# Antibody Fv variants against an archaeal DUF86 domain-containing protein

The target is a DUF86 domain-containing protein from Archaea: MGLEIIDKLEMLEEYINNLRELQQHSLEELANDYVLRGAVERYMQVSLECMLDIGEMIISMERIKRPDAYKEIFRTLGENGILPEAFARKLEPAAGFRNVLVHMYAKVDLERLYDNLQKGVEDMELYLEYIARYLAGKED

The starting Fv, numbered sequentially along each chain: VH: EVQLVESGAEVKKPGSSVKVSCKASGYDFLEASTHWVRQAPGQGLEWMGGIILHRGTTYYAQKFQGRVTITADESTSTAYMELSSLRSEDTAVYYCARSLVGLPARFDVWGQGTTVTVSS VL: QSALTQPASVSGSLGQSVTISCTGTSSNIGGNGRVSWYQQHPGKAPNLMIYEHRRPSGVSNRFSGSKSGNTASLTISGLQAEDEADYYCSSETGKNIYVFGGGTKLTVL

Structure prediction before any mutation:
Amino acid sequence: MGLEIIDKLEMLEEYINNLRELQQHSLEELANDYVLRGAVERYMQVSLECMLDIGEMIISMERIKRPDAYKEIFRTLGENGILPEAFARKLEPAAGFRNVLVHMYAKVDLERLYDNLQKGVEDMELYLEYIARYLAGKED
Amino acid sequence: EVQLVESGAEVKKPGSSVKVSCKASGYDFLEASTHWVRQAPGQGLEWMGGIILHRGTTYYAQKFQGRVTITADESTSTAYMELSSLRSEDTAVYYCARSLVGLPARFDVWGQGTTVTVSS
Amino acid sequence: QSALTQPASVSGSLGQSVTISCTGTSSNIGGNGRVSWYQQHPGKAPNLMIYEHRRPSGVSNRFSGSKSGNTASLTISGLQAEDEADYYCSSETGKNIYVFGGGTKLTVL
Repeated sequence: MGLEIIDKLEMLEEYINNLRELQQHSLEELANDYVLRGAVERYMQVSLECMLDIGEMIISMERIKRPDAYKEIFRTLGENGILPEAFARKLEPAAGFRNVLVHMYAKVDLERLYDNLQKGVEDMELYLEYIARYLAGKED
Repeated sequence: EVQLVESGAEVKKPGSSVKVSCKASGYDFLEASTHWVRQAPGQGLEWMGGIILHRGTTYYAQKFQGRVTITADESTSTAYMELSSLRSEDTAVYYCARSLVGLPARFDVWGQGTTVTVSS
Repeated sequence: QSALTQPASVSGSLGQSVTISCTGTSSNIGGNGRVSWYQQHPGKAPNLMIYEHRRPSGVSNRFSGSKSGNTASLTISGLQAEDEADYYCSSETGKNIYVFGGGTKLTVL
């Protein structure tokens, strides 16, 4: 169980590194290059999925009541002291954005995608930090 | 409390080897990487290499490739750094440092340092 | 022959602000390399002060970090006597490969 979560942390780190490279492109480049846009959409999707999977694994490991909806995983982590509650609330929209990215019929607003890329990577890195410290037993 | 405790000072002759230990406590050893950073007298910090503990994977600075070997003993939560073919310029304080998995370039816990003196 | 270039020394008076620069290349700071800053008092191990623009818990809000292009900066405001120390930047320069700057001695006048 613990090694499986550690593997997911490493996967998330790699996805974040790819997103950091993609951040170097402009909104205009994203608008004019469907390959670049596809890469952004895909790495955003798998990163968010990885974050939710890690949360679900921790919920299971700690024998916390599993939330009714996948999108409530971050809130559950906050309510149980694994994440700061304010940060957990900040992350809640990301679960919704992941649902948008997964569905073939949903249109992803290019400006929303770009804004999430430019602003969201720091939150993903902070999530990784809170989880890594929790698993290592370093929390207060 | 989270801490790293290193082995005691060593005096070595040129051409020999030294092995420094770094015992971790207060955290899950497998959820971190352990790194070695040295500092020659009056000089700056120099990263030598590290080990990602849960995979046993090691990485080395090119300068030390072939002379340094980093290992770990999971059962004792201890990392080791062995430096071979010692020269006088290897005289330095050798620190171990921790970085949590997924948090690269963040050496947030350091050992007290081990002085290694290489003299003829 | 550090891969990251820092001034050898900087100085400032009590209450002043100082900035320590750390200049690298596109293969580290100017690329995807994350930057950290360490404080080291004589005879002591280094202490993590800043990673990127964030402070670890317990580090005074007088310390801040920033980065532009190939250059990272550590700013210390409201200088106090205990800030007198050596300061090192570090960066990733490849996957799981790290480098340190040459260090900067901060003197508080």

Every structure here is predicted, and every binding outcome is inferred from those structures rather than measured.

1. Heavy-chain D28->N/G102->A. D28 in CDR-H1 only grazes target A136, and G102 in CDR-H3 lightly touches target E13 and L128. The pair is predicted to be advantageous over the start and becomes the running best. N28 makes a backbone-to-backbone hydrogen bond with target A136 and rests against E139, while A102 meets target L9 and L128. Light-chain R34 also gains a salt bridge to target E13. Removing an acid near target E139 and adding a methyl beside two leucines are both plausible benefits, which this mutant cannot separate.

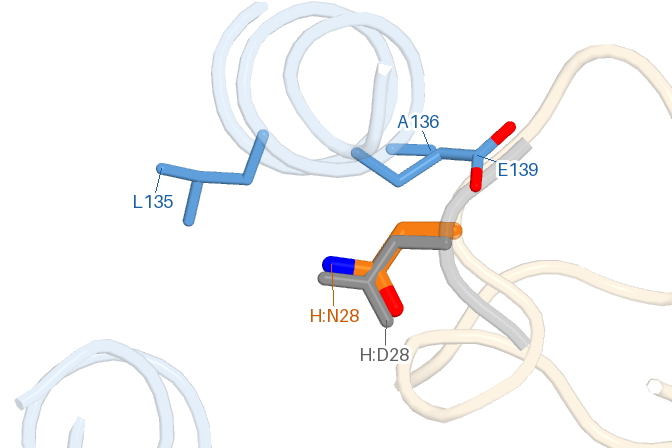
Heavy-chain D28->N, with the old side chain in gray, the new one in orange and target L135, A136 and E139 in blue. Dashes in these pictures mark polar contacts in a single prediction; the text counts only contacts that most of the models share.

2. Heavy-chain R55->D/L103->W. R55 in CDR-H2 forms a salt bridge with target E10, and L103 in CDR-H3 lies against target L128, E129 and A132. These mutations are expected to hurt badly and are dropped. The Fv can no longer be placed reliably on the target. Aspartate may repel target E10 and tryptophan may crowd the helix, but either could account for the loss.

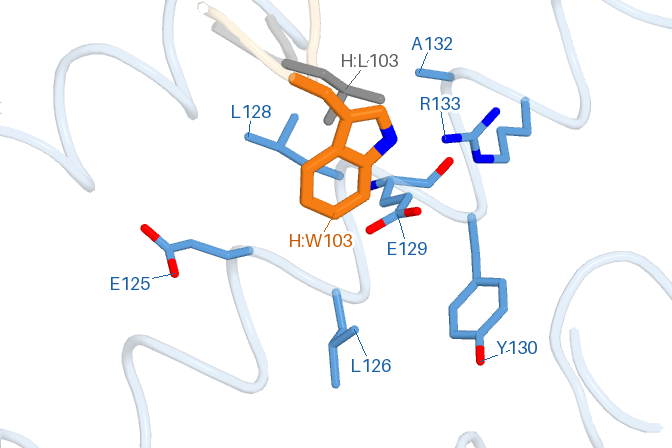
Heavy-chain L103->W, laid onto the earlier design's pose, near target L128, E129 and A132.

3. Heavy-chain H54->I/L100->N. H54 in CDR-H2 contacts target I6 and hydrogen-bonds to E10, while L100 in CDR-H3 covers target A132, R133 and A136. The combination is predicted to be severely damaging, so the running best stands. No dependable binding arrangement emerges. Isoleucine cannot make the histidine's hydrogen bond, and asparagine offers less nonpolar surface than leucine, so both may contribute.

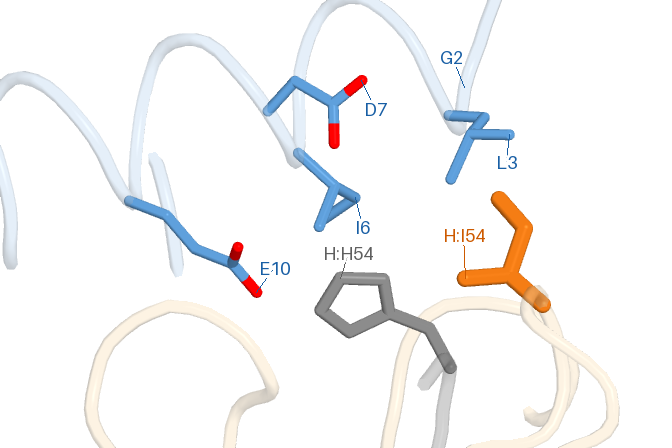
Heavy-chain H54->I beside target L3, I6, D7 and E10.

4. Heavy-chain L100->W. The leucine sits on the target helix at A132, R133 and A136. Replacing it is expected to hurt greatly, and the mutation is not kept. The modelled complex is too uncertain to assign new contacts. Hydrophobicity alone seems insufficient here, perhaps because the rigid indole does not fit the space that leucine occupies.

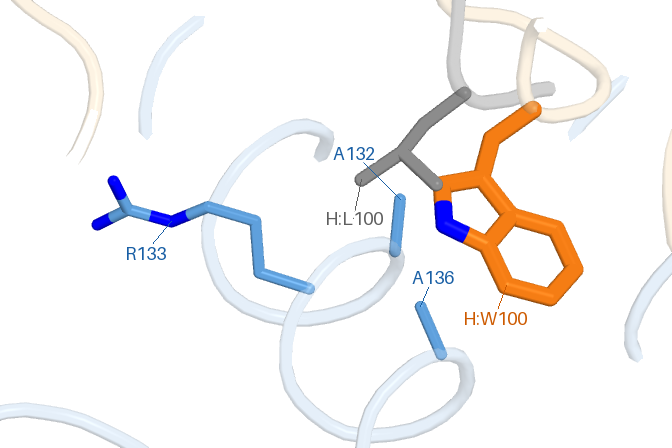
Heavy-chain L100->W with target A132, R133 and A136.

5. Heavy-chain H54->L/P104->D. H54 touches target I6 and hydrogen-bonds to E10, and P104 in CDR-H3 leans on target E13. This mutant is predicted to be highly damaging and is set aside. Its position on the target is unresolved. Leucine gives up the hydrogen bond and aspartate would bring negative charge toward target E13, although the share of each in the outcome is unknown.

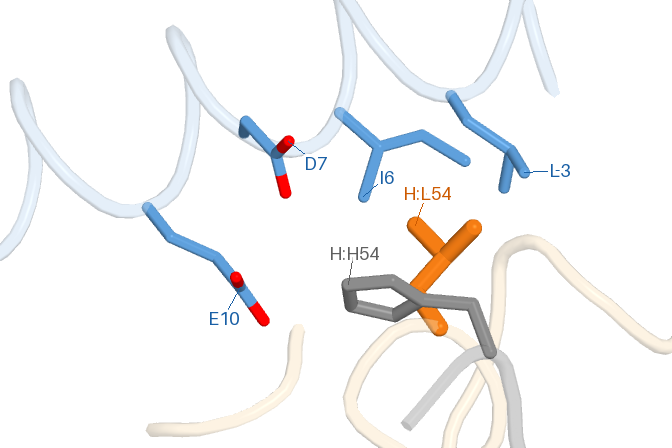
Heavy-chain H54->L, overlaid on the earlier design's pose, with target L3, I6, D7 and E10.

6. Heavy-chain L100->D. The leucine's partners are again target A132, R133 and A136. Aspartate is expected to hurt severely, so leucine stays. The prediction gives no trustworthy placement, even though an acid might in principle pair with target R133. Together with mutant 4, this suggests that the two alanines and the arginine's aliphatic stem call for a medium-sized nonpolar partner.

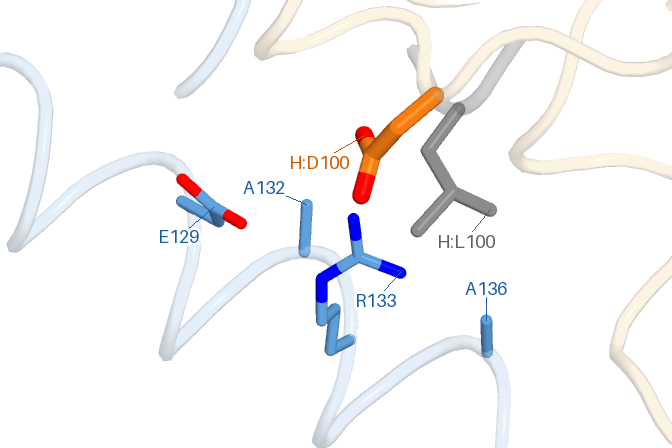
Heavy-chain L100->D, superimposed on the earlier design's pose, near target E129, A132, R133 and A136.

7. Heavy-chain Y27->F. Y27 in CDR-H1 hydrogen-bonds to target E139 through its backbone. The change is predicted to be tolerated, with no clear gain, and the running best keeps tyrosine. F27 retains that bond and contacts target A136, while light-chain E52 gains a salt bridge to target R20. The hydroxyl appears dispensable, as would be expected for a bond made by the main chain.

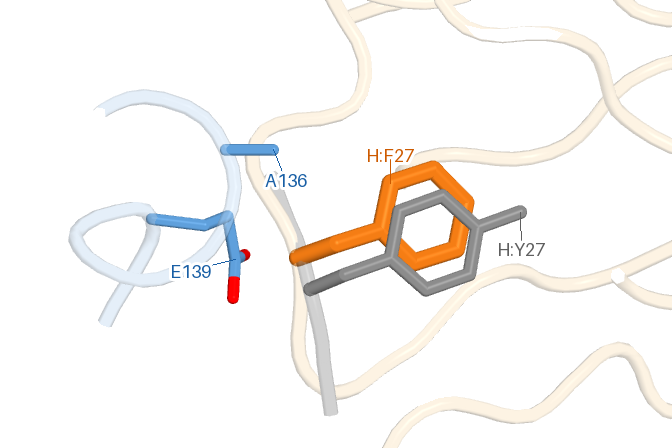
Heavy-chain Y27->F next to target A136 and E139.

8. Heavy-chain H54->F. The histidine rests on target I6 and E10 and hydrogen-bonds to the latter. Phenylalanine is predicted to be damaging and is not carried forward. Its ring lies against target L3 and I6 but leaves E10. Elsewhere, heavy-chain E31 loses its hydrogen bond to the backbone of target A136, and light-chain E52 pairs with target R20. Nonpolar contact probably cannot replace the bond to target E10, a reading that also fits mutants 3 and 5.

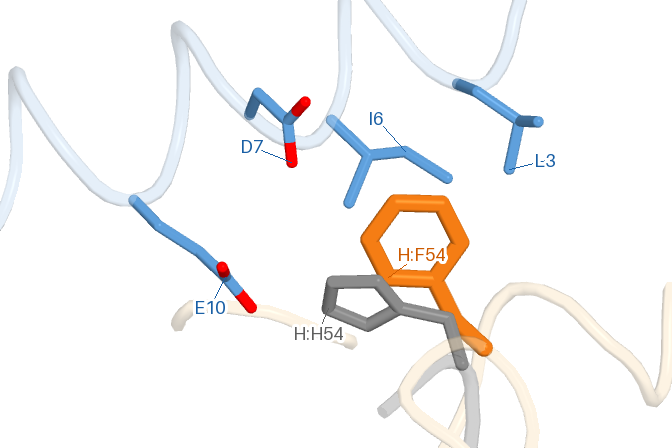
Heavy-chain H54->F among target L3, I6, D7 and E10.

9. Heavy-chain E31->M. E31 in CDR-H1 touches target I6 and L135 and hydrogen-bonds to the backbone of A136. The mutation is expected to help, and this mutant becomes the running best. M31 gives up the hydrogen bond and nestles against all three residues, while light-chain H53 regains close contact with target E122. A flexible, uncharged side chain likely suits this hydrophobic patch better than a carboxylate, which is costly to remove from water.

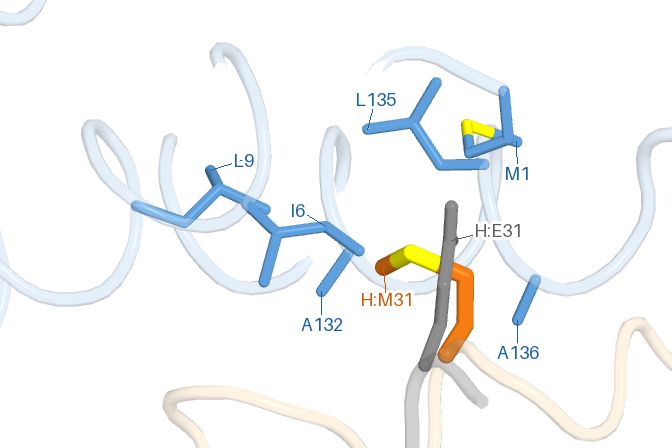
Heavy-chain E31->M with target I6, L135 and A136.

10. Heavy-chain P104->R. In the running best, the proline only brushes target E13. Arginine is predicted to be neutral and is not adopted. R104 forms salt bridges with target E13 and E14, and the backbones of heavy-chain G26 and Y27 hydrogen-bond to target E139. These additions bring no net benefit, possibly because desolvating and ordering a long charged side chain offsets the attraction.

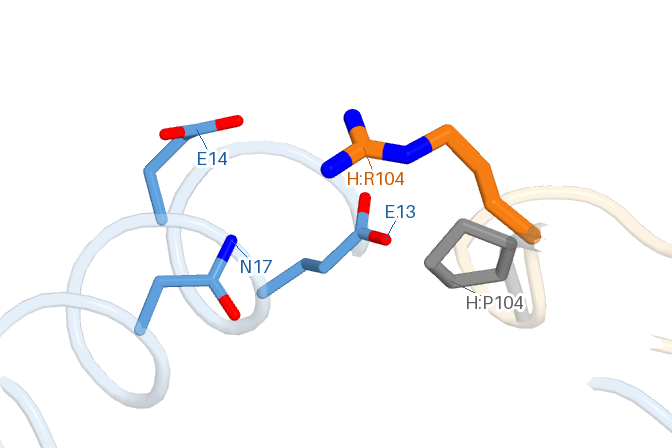
Heavy-chain P104->R near target E13, E14 and N17.

11. Heavy-chain A102->G. The alanine contacts target L9, E13 and L128. Returning to glycine is predicted to be tolerated, and the running best retains alanine. G102 only skims target E13 and L128, heavy-chain L103 loses contact with target L128, and heavy-chain M31 reaches target L9. The methyl seems to matter little in this background. That hints at D28->N as the useful half of mutant 1, though M31 may now be compensating.

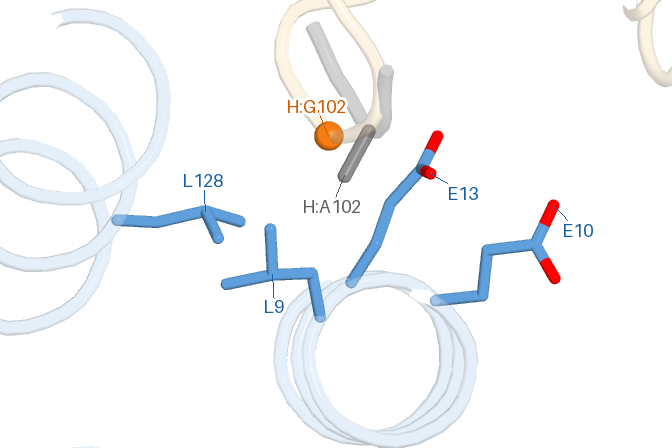
Heavy-chain A102->G beside target L9, E10, E13 and L128.

12. Heavy-chain Y27->L/L100->P. Y27 now makes only glancing contact with target A136, whereas L100 spans target A132, R133 and A136. The pair is expected to hurt greatly and is discarded. L27 remains marginal, P100 has no consistent target contact, and heavy-chain A102 shifts from target E13 and L128 to E10. Proline may distort CDR-H3 as well as remove the leucine's contacts. It is the likelier cause given mutants 4 and 6, but it is not tested alone.

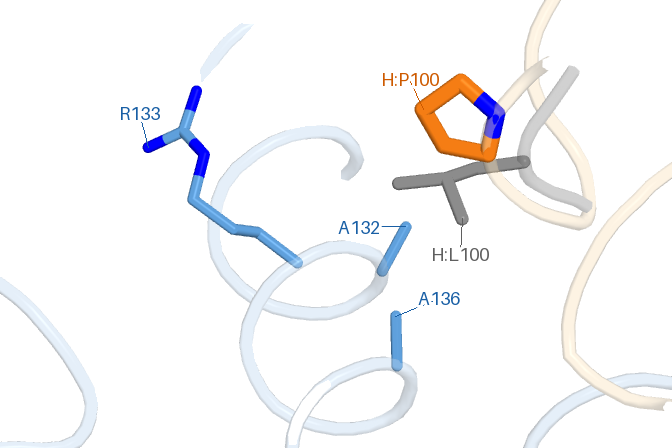
Heavy-chain L100->P with target A132, R133 and A136.

13. Heavy-chain N28->Y. N28 sits against target A136, and their backbones share a hydrogen bond. Tyrosine is expected to make little difference, so asparagine stays. Y28 preserves that bond and adds contact with target M1 and E139. Since two dissimilar neutral residues fare alike, the backbone bond probably matters more here than side-chain size.

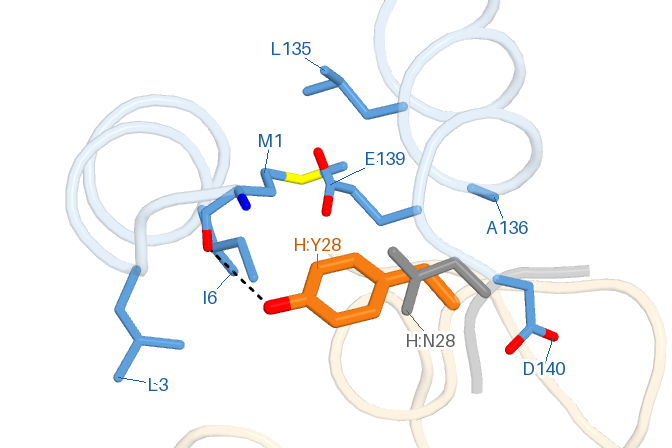
Heavy-chain N28->Y near target M1, A136 and E139.

14. Heavy-chain S99->Q. S99 in CDR-H3 has no lasting contact with the target. Glutamine is predicted to be advantageous and joins the running best. Q99 has no stable target contact either. Light-chain N32 gains a hydrogen bond to target R20, and heavy-chain L100 loses contact with target A136. The contacts do not clearly explain the gain, though an indirect effect on loop shape is possible.

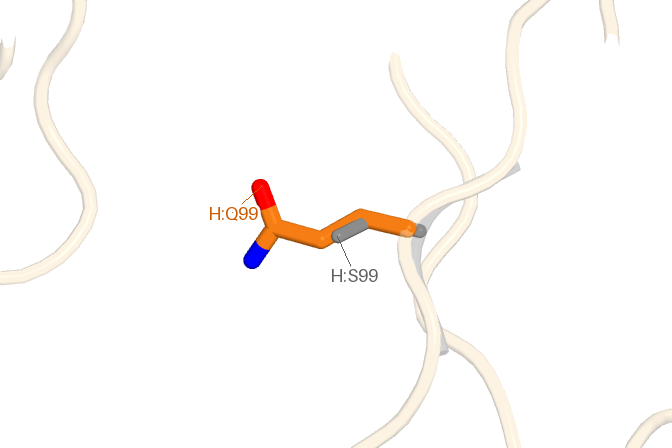
Heavy-chain S99->Q, with no target residue close enough to be drawn.

The best design overall is mutant 14, which carries heavy-chain D28->N/E31->M/S99->Q/G102->A. It is predicted to be far better than the start, and its interface is modelled with confidence.

Its sequence: VH: EVQLVESGAEVKKPGSSVKVSCKASGYNFLMASTHWVRQAPGQGLEWMGGIILHRGTTYYAQKFQGRVTITADESTSTAYMELSSLRSEDTAVYYCARQLVALPARFDVWGQGTTVTVSS VL: QSALTQPASVSGSLGQSVTISCTGTSSNIGGNGRVSWYQQHPGKAPNLMIYEHRRPSGVSNRFSGSKSGNTASLTISGLQAEDEADYYCSSETGKNIYVFGGGTKLTVL

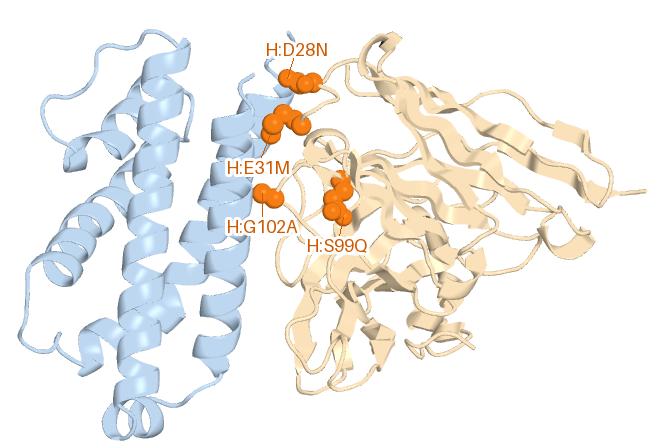
The final complex, with the target in pale blue, the Fv in pale orange and the side chains that differ from the start as orange spheres.

Against this target, the predictions favor a nonpolar center of modestly sized side chains on the helical face. Heavy-chain M31 covers target M1, I6, A132, L135 and A136, heavy-chain L100 lies along target R133, and heavy-chain L103 meets target L128, E129 and A132. Heavy-chain position 102 accepts alanine or glycine.

Around that center, the favored design matches the target's charges. Heavy-chain H54 hydrogen-bonds to target E10, and heavy-chain R55, R106 and D108 form salt bridges with target D7 and E10, E129, and R133 respectively. Light-chain R34 and R54 pair with target E125, and light-chain N32 and E52 engage target R20. Of these, only heavy-chain H54 is tested by a single mutation. At the edge, heavy-chain position 28 does well with a neutral residue whose backbone bonds to target A136.

The predictions argue against a very bulky or acidic residue at heavy-chain position 100, a purely nonpolar one at 54 and glutamate at 31. Heavy-chain R55->D, L100->N, L100->P, L103->W and P104->D are also suspect, on the weaker evidence of double mutants. Extra contacts from heavy-chain positions 27, 28 and 104 bring no predicted gain, whereas glutamine at 99 is favored without steadily touching the target.